The target is a MucR family transcriptional regulator from an unclassified Methylobacterium; the sequence shown may be one domain of it.

Target sequence: MPAATLTPAQIQRSISPDALMSFEDGKSYASLKRHLTRLGLTPQAYREKWGLPRDYPMVAQSYSDRCSSTARRHKLGLKPKAPSPTCVSRATADRR

Starting binder sequence: SARLRMEAMIVEEHALIVDILDNRVDQAMATGEDYKEVRRRLRKFLRDARRIVRHLSPGNRAELLELIEFGEGTLAKFEAWIRRFEAAQ

Structure prediction before any mutation:
């Protein structure tokens, strides 16, 4: 069987809240983007090479949260926009 | 050691900042907005990082150098885009 064929379970296991496992080297990264750039791969080429979903993430969720916090602390080129007051409450479906 | 942990925290902060700026570059290229400010911020990041790198332990220095190289690639791509964008105005 070709080594590049991944099962859905392998794909799912590569994703965790704190890290994404790269199929190029088997190591985990908070953000794949810089790792892939060093390898000469775009995110699109990486997804195509390994048969990954089009929406396969390039950053782990906890890293994305840290980036948002860090951007606010350092005021990195942001024009202050009022954050949407929407915490999207998925209106809780809890009925009494 | 405390010094090595402090250096690692500094390097991690730079990793977050360069990733944020790389995303801002993508947004600016998609919209045409804010690109001069984003360029200024990315240039400042690279200047500041280059001043720090020589004071780090070898392992942390190597990590920051990789972040600098990535940021320089981002800036080169962005400056090429800016030249085309402004020529089309």
């Amino acid at each position: 069987m070709p080594a590049a064929t991944l099962t859905p379970a392998q794909i799912q296991r590569s994703i965790s809240p704190d890290a994404l496992m790269s199929f190029e080297d088997g190591k985990s990264y908070a953000s794949l983007k810089r790792h892939l750039t060093r390898l000469g791969l775009t995110p699109q080429a990486y997804r195509e090479k390994w048969g990954l979903p089009r929406d396969y993430p390039m950053v782990a969720q906890s890293y994305s949260d840290r980036c948002s916090s860090t951007a606010r602390r350092h005021k990195l080129g942001l024009k202050p926009k009022a954050p949407s007051p929407t915490c999207v409450s998925r209106a809780t479906a809890d009925r009494r | 050691s405390a010094r090595l942990r402090m250096e690692a925290m500094i390097v991690e902060e730079h990793a977050l900042i360069v990733d944020i700026l790389d995303n801002r570059v993508d947004q600016a290229m998609a919209t045409g907005e804010d690109y001069k400010e984003v360029r200024r911020r990315l240039r400042k990041f690279l200047r500041d990082a280059r001043r720090i790198v020589r004071h780090l332990s070898p392992g942390n220095r190597a990590e920051l150098l990789e972040l600098i190289e990535f940021g320089e690639g981002t800036l080169a791509k962005f400056e090429a885009w800016i030249r085309r964008f402004e020529a089309a105005q």

All structures and binding outcomes described here were computed, and none was measured in a lab.

The first round made two swaps in the starting design: arginine in place of Ile17, on the binder's first helix, and leucine in place of Asp34, in a loop. Ile17 had rested against the target's His74 and Leu76, while Asp34 had no steady contact with the target. It seems that this pair, when placed in the starting design, is predicted to be very unfavorable to binding. The model found no placement it could trust for either new side chain. One likely factor is that arginine put a charge where a greasy side chain had been, but the two swaps can't be separated. The starting design stayed the running best.

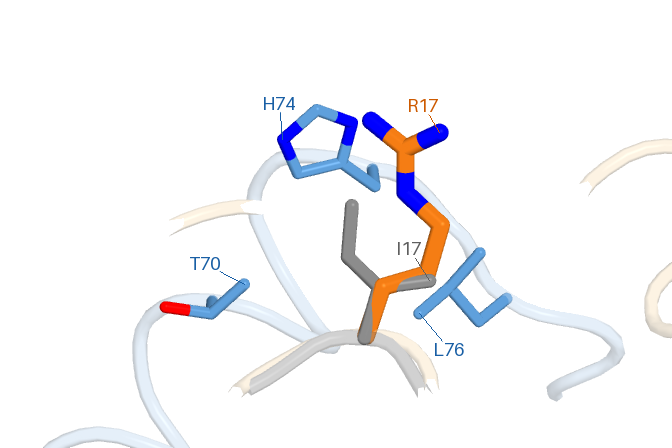
Arginine in place of the binder's Ile17, laid onto the earlier design's pose, with the old side chain in gray, the new one in orange and the target's Thr70, His74 and Leu76 in blue. Throughout, dashed lines are the polar contacts of just the one model drawn; some don't hold up in repeat predictions, and the text doesn't count them.

The second round put lysine in place of Leu67, on the third helix, where the leucine had lain against the target's Arg34. The lysine variant looked like a worse binder than the running best, by prediction. Lysine still touched Arg34, but now set one positive charge close to another, and that repulsion may explain the drop. The binder's Arg24 picked up a hydrogen bond to the backbone of the target's Leu76, evidently not enough to compensate. The swap was dropped.

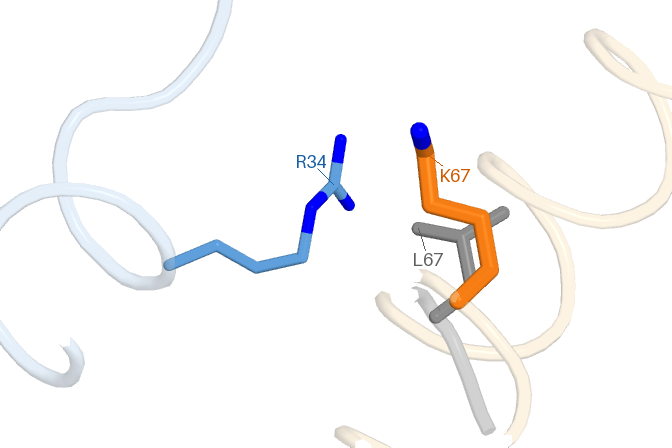
Lysine in place of the binder's Leu67, with the target's Arg34.

Round three paired valine in place of Ile17 with leucine in place of Ile20, both on the first helix. Ile17 touched His74 and Leu76 of the target; Ile20 sat among Cys67, Thr70, Ala71 and Leu76. Relative to the running best, the pair was predicted to make the binder a poorer one. Valine kept His74 but lost Leu76, and leucine lost Cys67. This thinner nonpolar contact may be the cause, though the round doesn't say which swap mattered. Neither was kept.

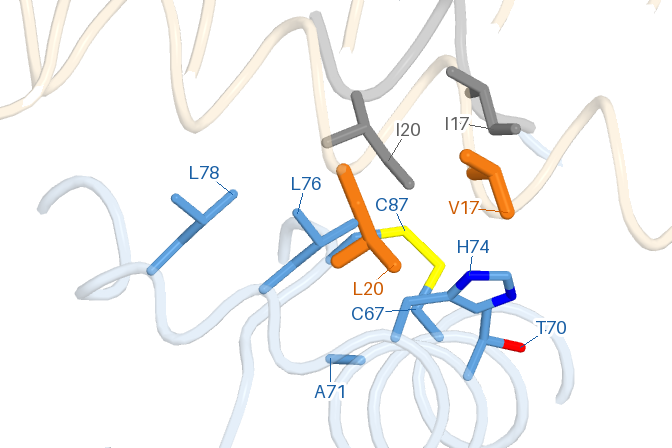
Valine in place of the binder's Ile17 and leucine in place of Ile20, with the target's Cys67, Thr70, Ala71, His74, Leu76, Leu78 and Cys87.

Next came methionine in place of Glu12, on the first helix. The glutamate had both lain against the target's Arg66 and formed a salt bridge with it. Methionine in the binder: likely on par with the running best. It can't form a salt bridge, but it still lay along Arg66, and that remaining contact may have offset the lost charge pairing. The running best was unchanged.

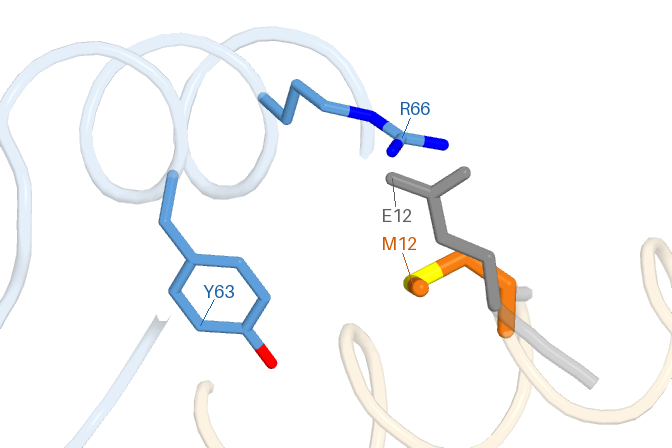
Methionine in place of the binder's Glu12, with the target's Tyr63 and Arg66.

Round five combined alanine in place of Glu37, on the second helix, with tyrosine in place of Phe70, on the third. Glu37 had no steady contact with the target; Phe70 covered Arg34 and Thr37. It seems that the pair, when placed in the running best, is predicted to be inconsequential for binding. Tyrosine met the same two target residues, as might be expected from a ring of similar size, and alanine made no steady contact either. The design was not updated.

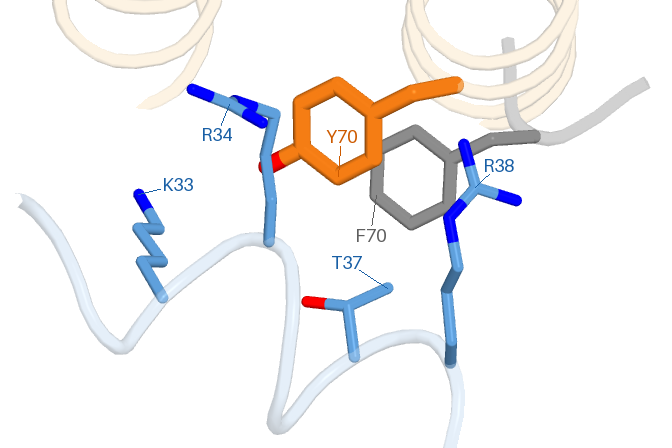
Tyrosine in place of the binder's Phe70, with the target's Lys33, Arg34, Thr37 and Arg38.

The sixth round put valine in place of Ile20, which nestled among the target's Cys67, Thr70, Ala71 and Leu76. The valine variant looked like a better binder than the running best, by prediction. Valine kept all of those neighbors except Thr70, and the binder's Arg24 gained a hydrogen bond to the backbone of Leu76. That same bond had appeared in earlier rounds without any improvement, so the contacts don't really explain the gain. Val20 was carried forward.

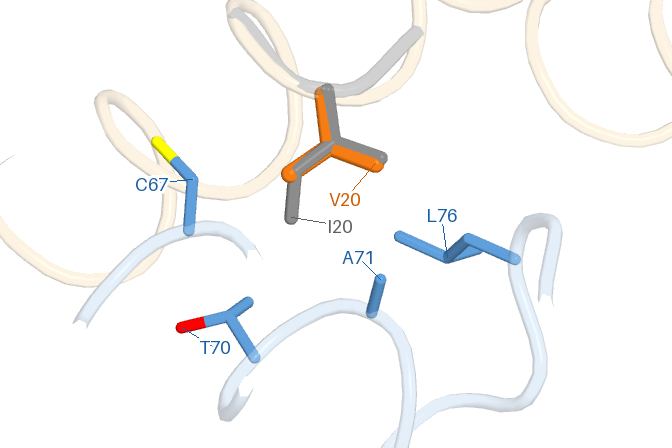
Valine in place of the binder's Ile20, with the target's Cys67, Thr70, Ala71 and Leu76.

Round seven tried tyrosine in place of Phe70 again, this time alone and beside Val20. The phenylalanine still lay over Arg34 and Thr37 of the target. Relative to the running best, tyrosine was predicted to make the binder an equivalent one. It touched the same two residues, which suggests that the aromatic ring matters here more than the added hydroxyl. Phe70 stayed.

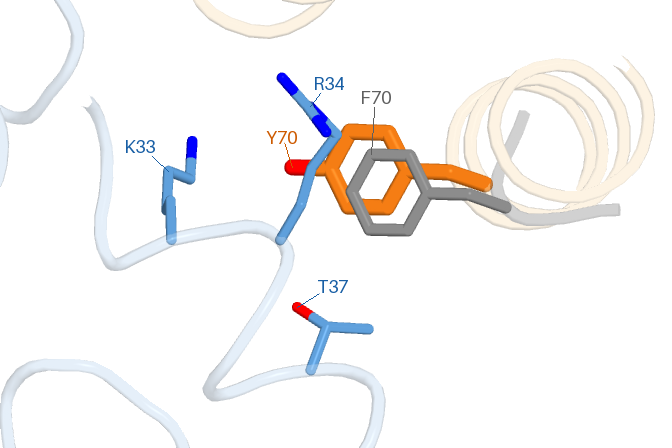
Tyrosine in place of the binder's Phe70, with the target's Lys33, Arg34 and Thr37.

Round eight paired isoleucine in place of Ala15 with leucine in place of Val20, both on the first helix. Ala15 only grazed the target's Arg34 and Tyr63, while Val20 met Cys67, Ala71 and Leu76. The two together in the binder: likely a far poorer binder than the running best. Isoleucine gained no firmer contact, leucine traded Cys67 for Thr70, and the binder's Asp19 no longer lay against Arg34. A new salt bridge from the binder's Glu66 to Arg38 didn't make up for it. Extra bulk on this helix may have fitted poorly, but the round can't say at which position. Both swaps were dropped.

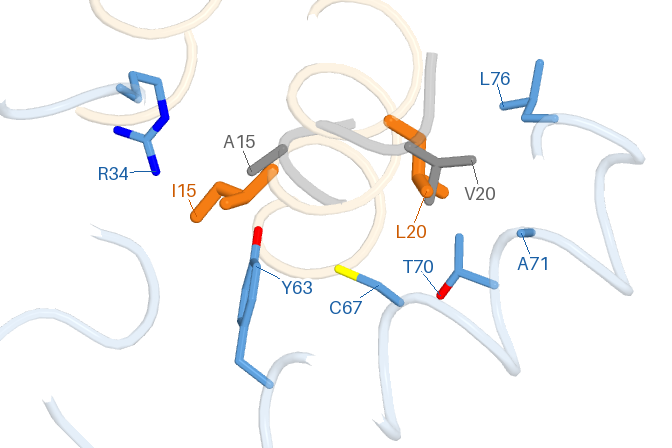
Isoleucine in place of the binder's Ala15 and leucine in place of Val20, with the target's Arg34, Tyr63, Cys67, Thr70, Ala71 and Leu76.

In round nine, aspartate took the place of Glu12 and lysine the place of Arg41, on the second helix. Glu12 held a salt bridge with the target's Arg66; Arg41 made hydrogen bonds to the backbone of His74 and Lys75 and rested on Leu76. It seems that this pair, when placed in the running best, is predicted to be inconsequential for binding. Aspartate kept the salt bridge, and lysine lost only the bond to His74. Since both swaps preserved charge, a similar result is unsurprising. Neither was adopted.

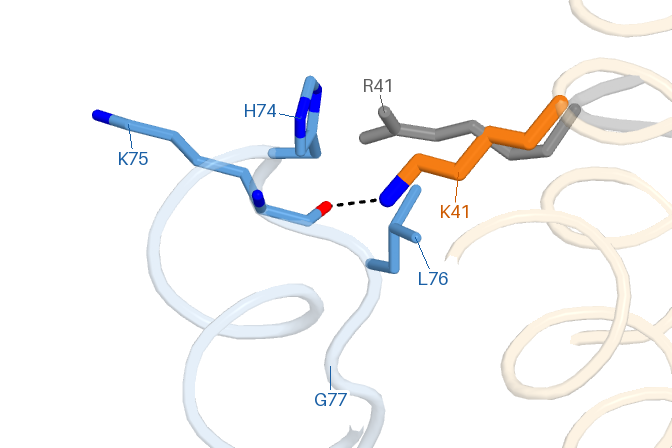
Lysine in place of the binder's Arg41, with the target's His74, Lys75, Leu76 and Gly77.

Round ten put glycine in place of Val18, a first-helix residue that made only slight contact with the target's Arg34. The glycine variant looked like a worse binder than the running best, by prediction. Glycine touched nothing steadily, and neighboring Asp19 lost its packing against Arg34. Glycine tends to loosen helices, which may have cost more than the small contact itself. Val18 was kept.

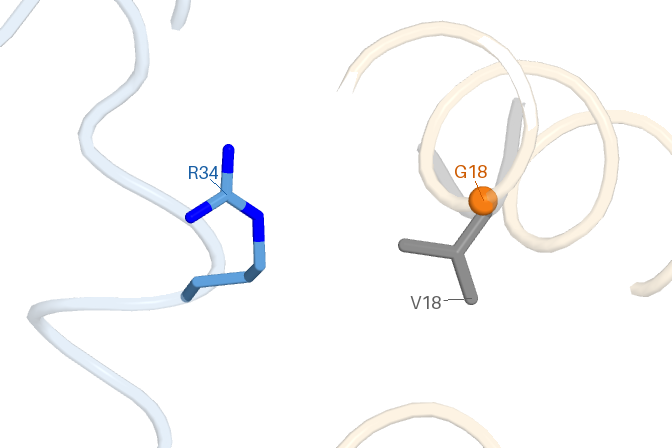
Glycine in place of the binder's Val18, with the target's Arg34.

Round eleven joined leucine in place of Ile17 with asparagine in place of Asp19. Ile17 now touched only His74 of the target. Asp19 lay against Arg34 and Tyr63, with a salt bridge to the first and a hydrogen bond to the second. Relative to the running best, the pair was predicted to make the binder a far poorer one. Leucine reached Thr70 as well as His74, but asparagine kept only its packing on Tyr63. Asparagine carries no charge, so losing the salt bridge is a plausible cause, though leucine may share the blame. The running best stood.

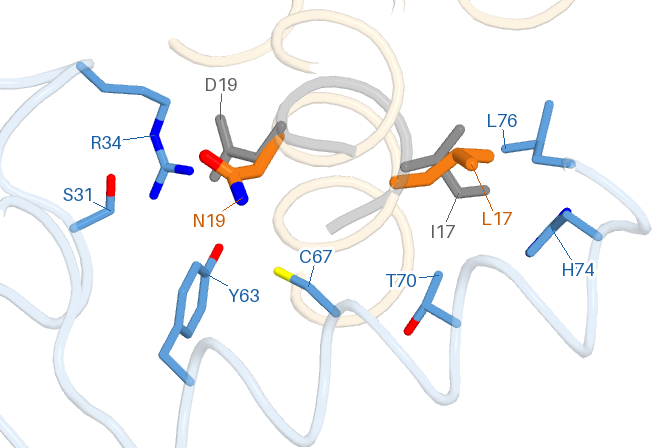
Leucine in place of the binder's Ile17 and asparagine in place of Asp19, with the target's Ser31, Arg34, Tyr63, Cys67, Thr70, His74 and Leu76.

Round twelve returned to Leu67, still resting on the target's Arg34, and put tryptophan in its place. Tryptophan in the binder: likely a far poorer binder than the running best. The model could not place the new side chain reliably, so there are no contacts to interpret. Tryptophan is much larger than leucine and may simply not have fitted. Leu67 remained.

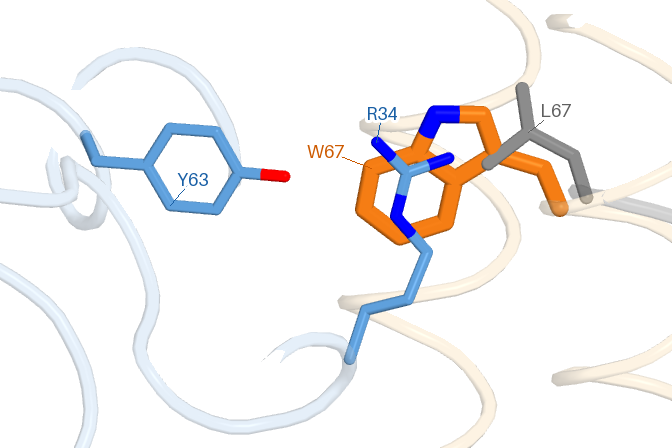
Tryptophan in place of the binder's Leu67, with the target's Arg34 and Tyr63.

Round thirteen tried asparagine at the same position, again in place of Leu67 and its contact with Arg34. It seems that asparagine, when placed in the running best, is predicted to be unfavorable to binding. It formed a hydrogen bond to Arg34, and the binder's Asn23 formed one to Lys33, while Arg41 lost its bond to the backbone of His74. The new polar contacts may not have repaid the loss of leucine's nonpolar surface. Leu67 stayed again.

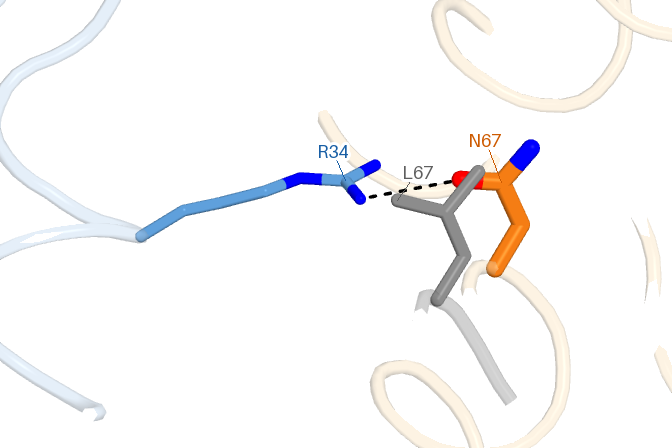
Asparagine in place of the binder's Leu67, with the target's Arg34.

Round fourteen put threonine in place of Ile17, which leaned on the target's His74. The threonine variant looked like a worse binder than the running best, by prediction. It made only fleeting contact with Thr70 and Leu76, and Arg41 again lost its bond to the backbone of His74. Threonine is more polar than isoleucine, which may suit this spot less well. The swap was not kept.

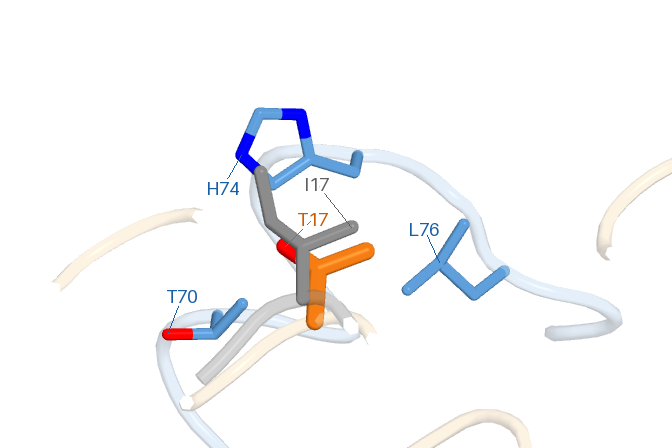
Threonine in place of the binder's Ile17, with the target's Thr70, His74 and Leu76.

Round fifteen put tryptophan in place of Arg41, the second-helix residue with hydrogen bonds to the backbone of His74 and Lys75 and a hold on Leu76. Relative to the running best, tryptophan was predicted to make the binder a better one. The hydrogen bonds went, but tryptophan covered both Leu76 and Leu78, and the binder's Arg24 now reached Leu78 too. A large nonpolar surface over two leucines is a likely reason. Trp41 joined Val20 in the running best.

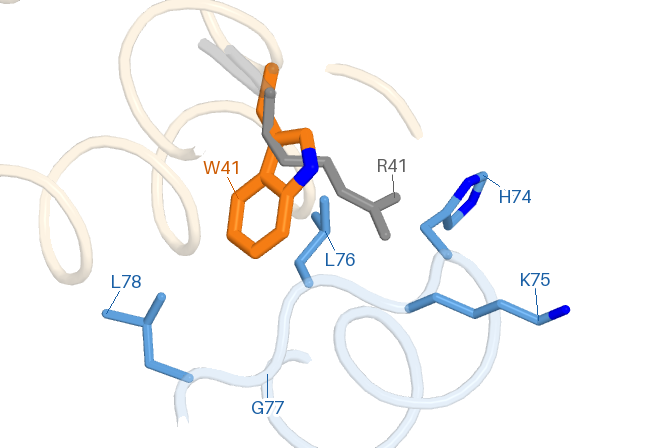
Tryptophan in place of the binder's Arg41, with the target's His74, Lys75, Leu76, Gly77 and Leu78.

Round sixteen combined methionine in place of Glu13, on the first helix, with leucine in place of Phe70. Glu13 held a salt bridge with the target's Arg73 and a hydrogen bond to His74; Phe70 covered Arg34 and Thr37. The pair in the binder: likely a far poorer binder than the running best. Neither new side chain could be placed with confidence. Methionine can't replace glutamate's charge and leucine has no aromatic ring, so either loss, or both, could be behind it. Both swaps were dropped.

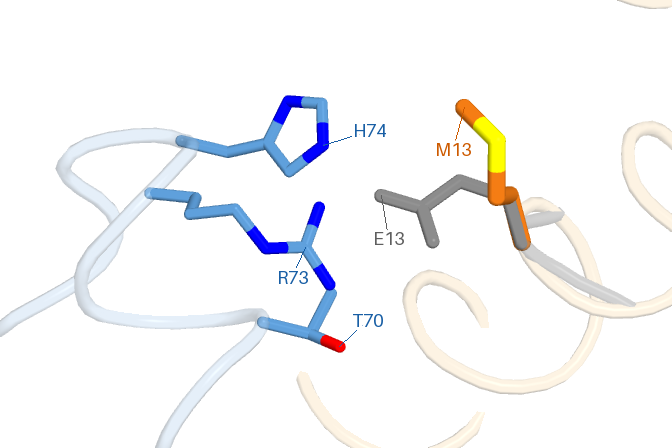
Methionine in place of the binder's Glu13, laid onto the earlier design's pose, with the target's Thr70, Arg73 and His74.

Round seventeen placed valine at Ile17 and arginine at Asp34 in the binder's loop. Ile17 touched the target's His74, and Asp34 now rested on Leu78. It seems that the pair, when placed in the running best, is predicted to be favorable to binding. Valine kept the contact with His74. The binder's new Arg34 stayed on Leu78 and added a hydrogen bond to the backbone of Gly77, which may have helped, though valine's share is unknown. Both swaps were carried forward.

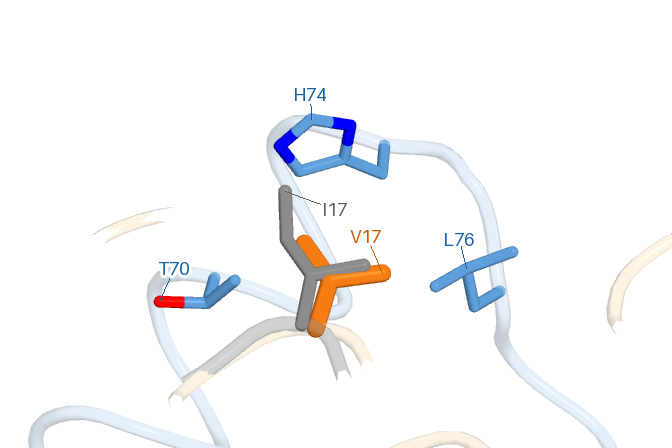
Valine in place of the binder's Ile17, with the target's Thr70, His74 and Leu76.

That was the last round, and its design is the overall best. It carries Val17, Val20, Arg34 and Trp41, and is predicted to bind far better than the starting design.

Final binder sequence: SARLRMEAMIVEEHALVVDVLDNRVDQAMATGERYKEVRRWLRKFLRDARRIVRHLSPGNRAELLELIEFGEGTLAKFEAWIRRFEAAQ

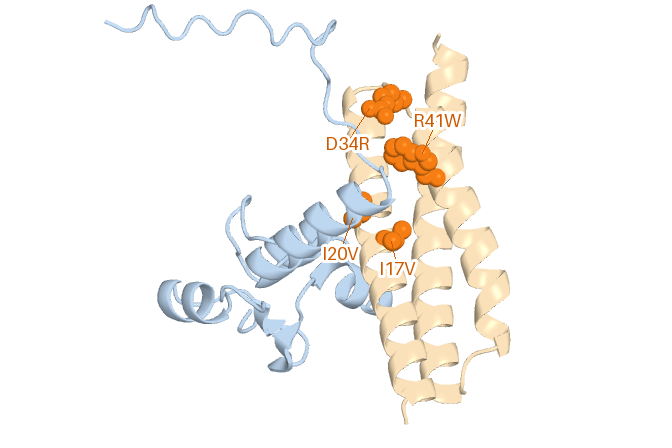
The whole final complex, with the target in pale blue, the binder in pale orange and the side chains that differ from the start as orange spheres.

What does this target want from a binder? The predictions favor acidic side chains on the first helix, facing a strongly basic surface. In the final model, Glu12 pairs with the target's Arg66, Glu13 with Arg73, Asp19 with Arg34, and Asp22 and Asp26 with Lys33. Position 12 looks forgiving, since methionine there changed little. Glu13 and Asp19 are probably worth keeping, although each was replaced only alongside another swap.

Between these charges, the helix wants compact nonpolar side chains. Valine was favored over isoleucine at position 20, while leucine there appeared only in losing pairs. At position 17, threonine alone did worse; valine was part of one losing pair and one winning pair, so its own effect is unsettled. Leu16 touches Tyr63, Arg66, Cys67 and Thr70, but was never varied. Glycine at position 18 is best avoided.

On the second helix, position 41 favors a broad nonpolar side chain, with tryptophan covering Leu76 and Leu78. Arginine in the loop at position 34 looks promising, but it was tested only together with Val17. On the third helix, position 67 favors leucine: lysine, asparagine and tryptophan all did worse. Position 70 accepts phenylalanine or tyrosine equally well, and losing the ring there is a risk, though leucine was tried only in a pair. Above all, the predictions advise against placing positive charge beside the target's Arg34, or giving up nonpolar contact just to gain a hydrogen bond.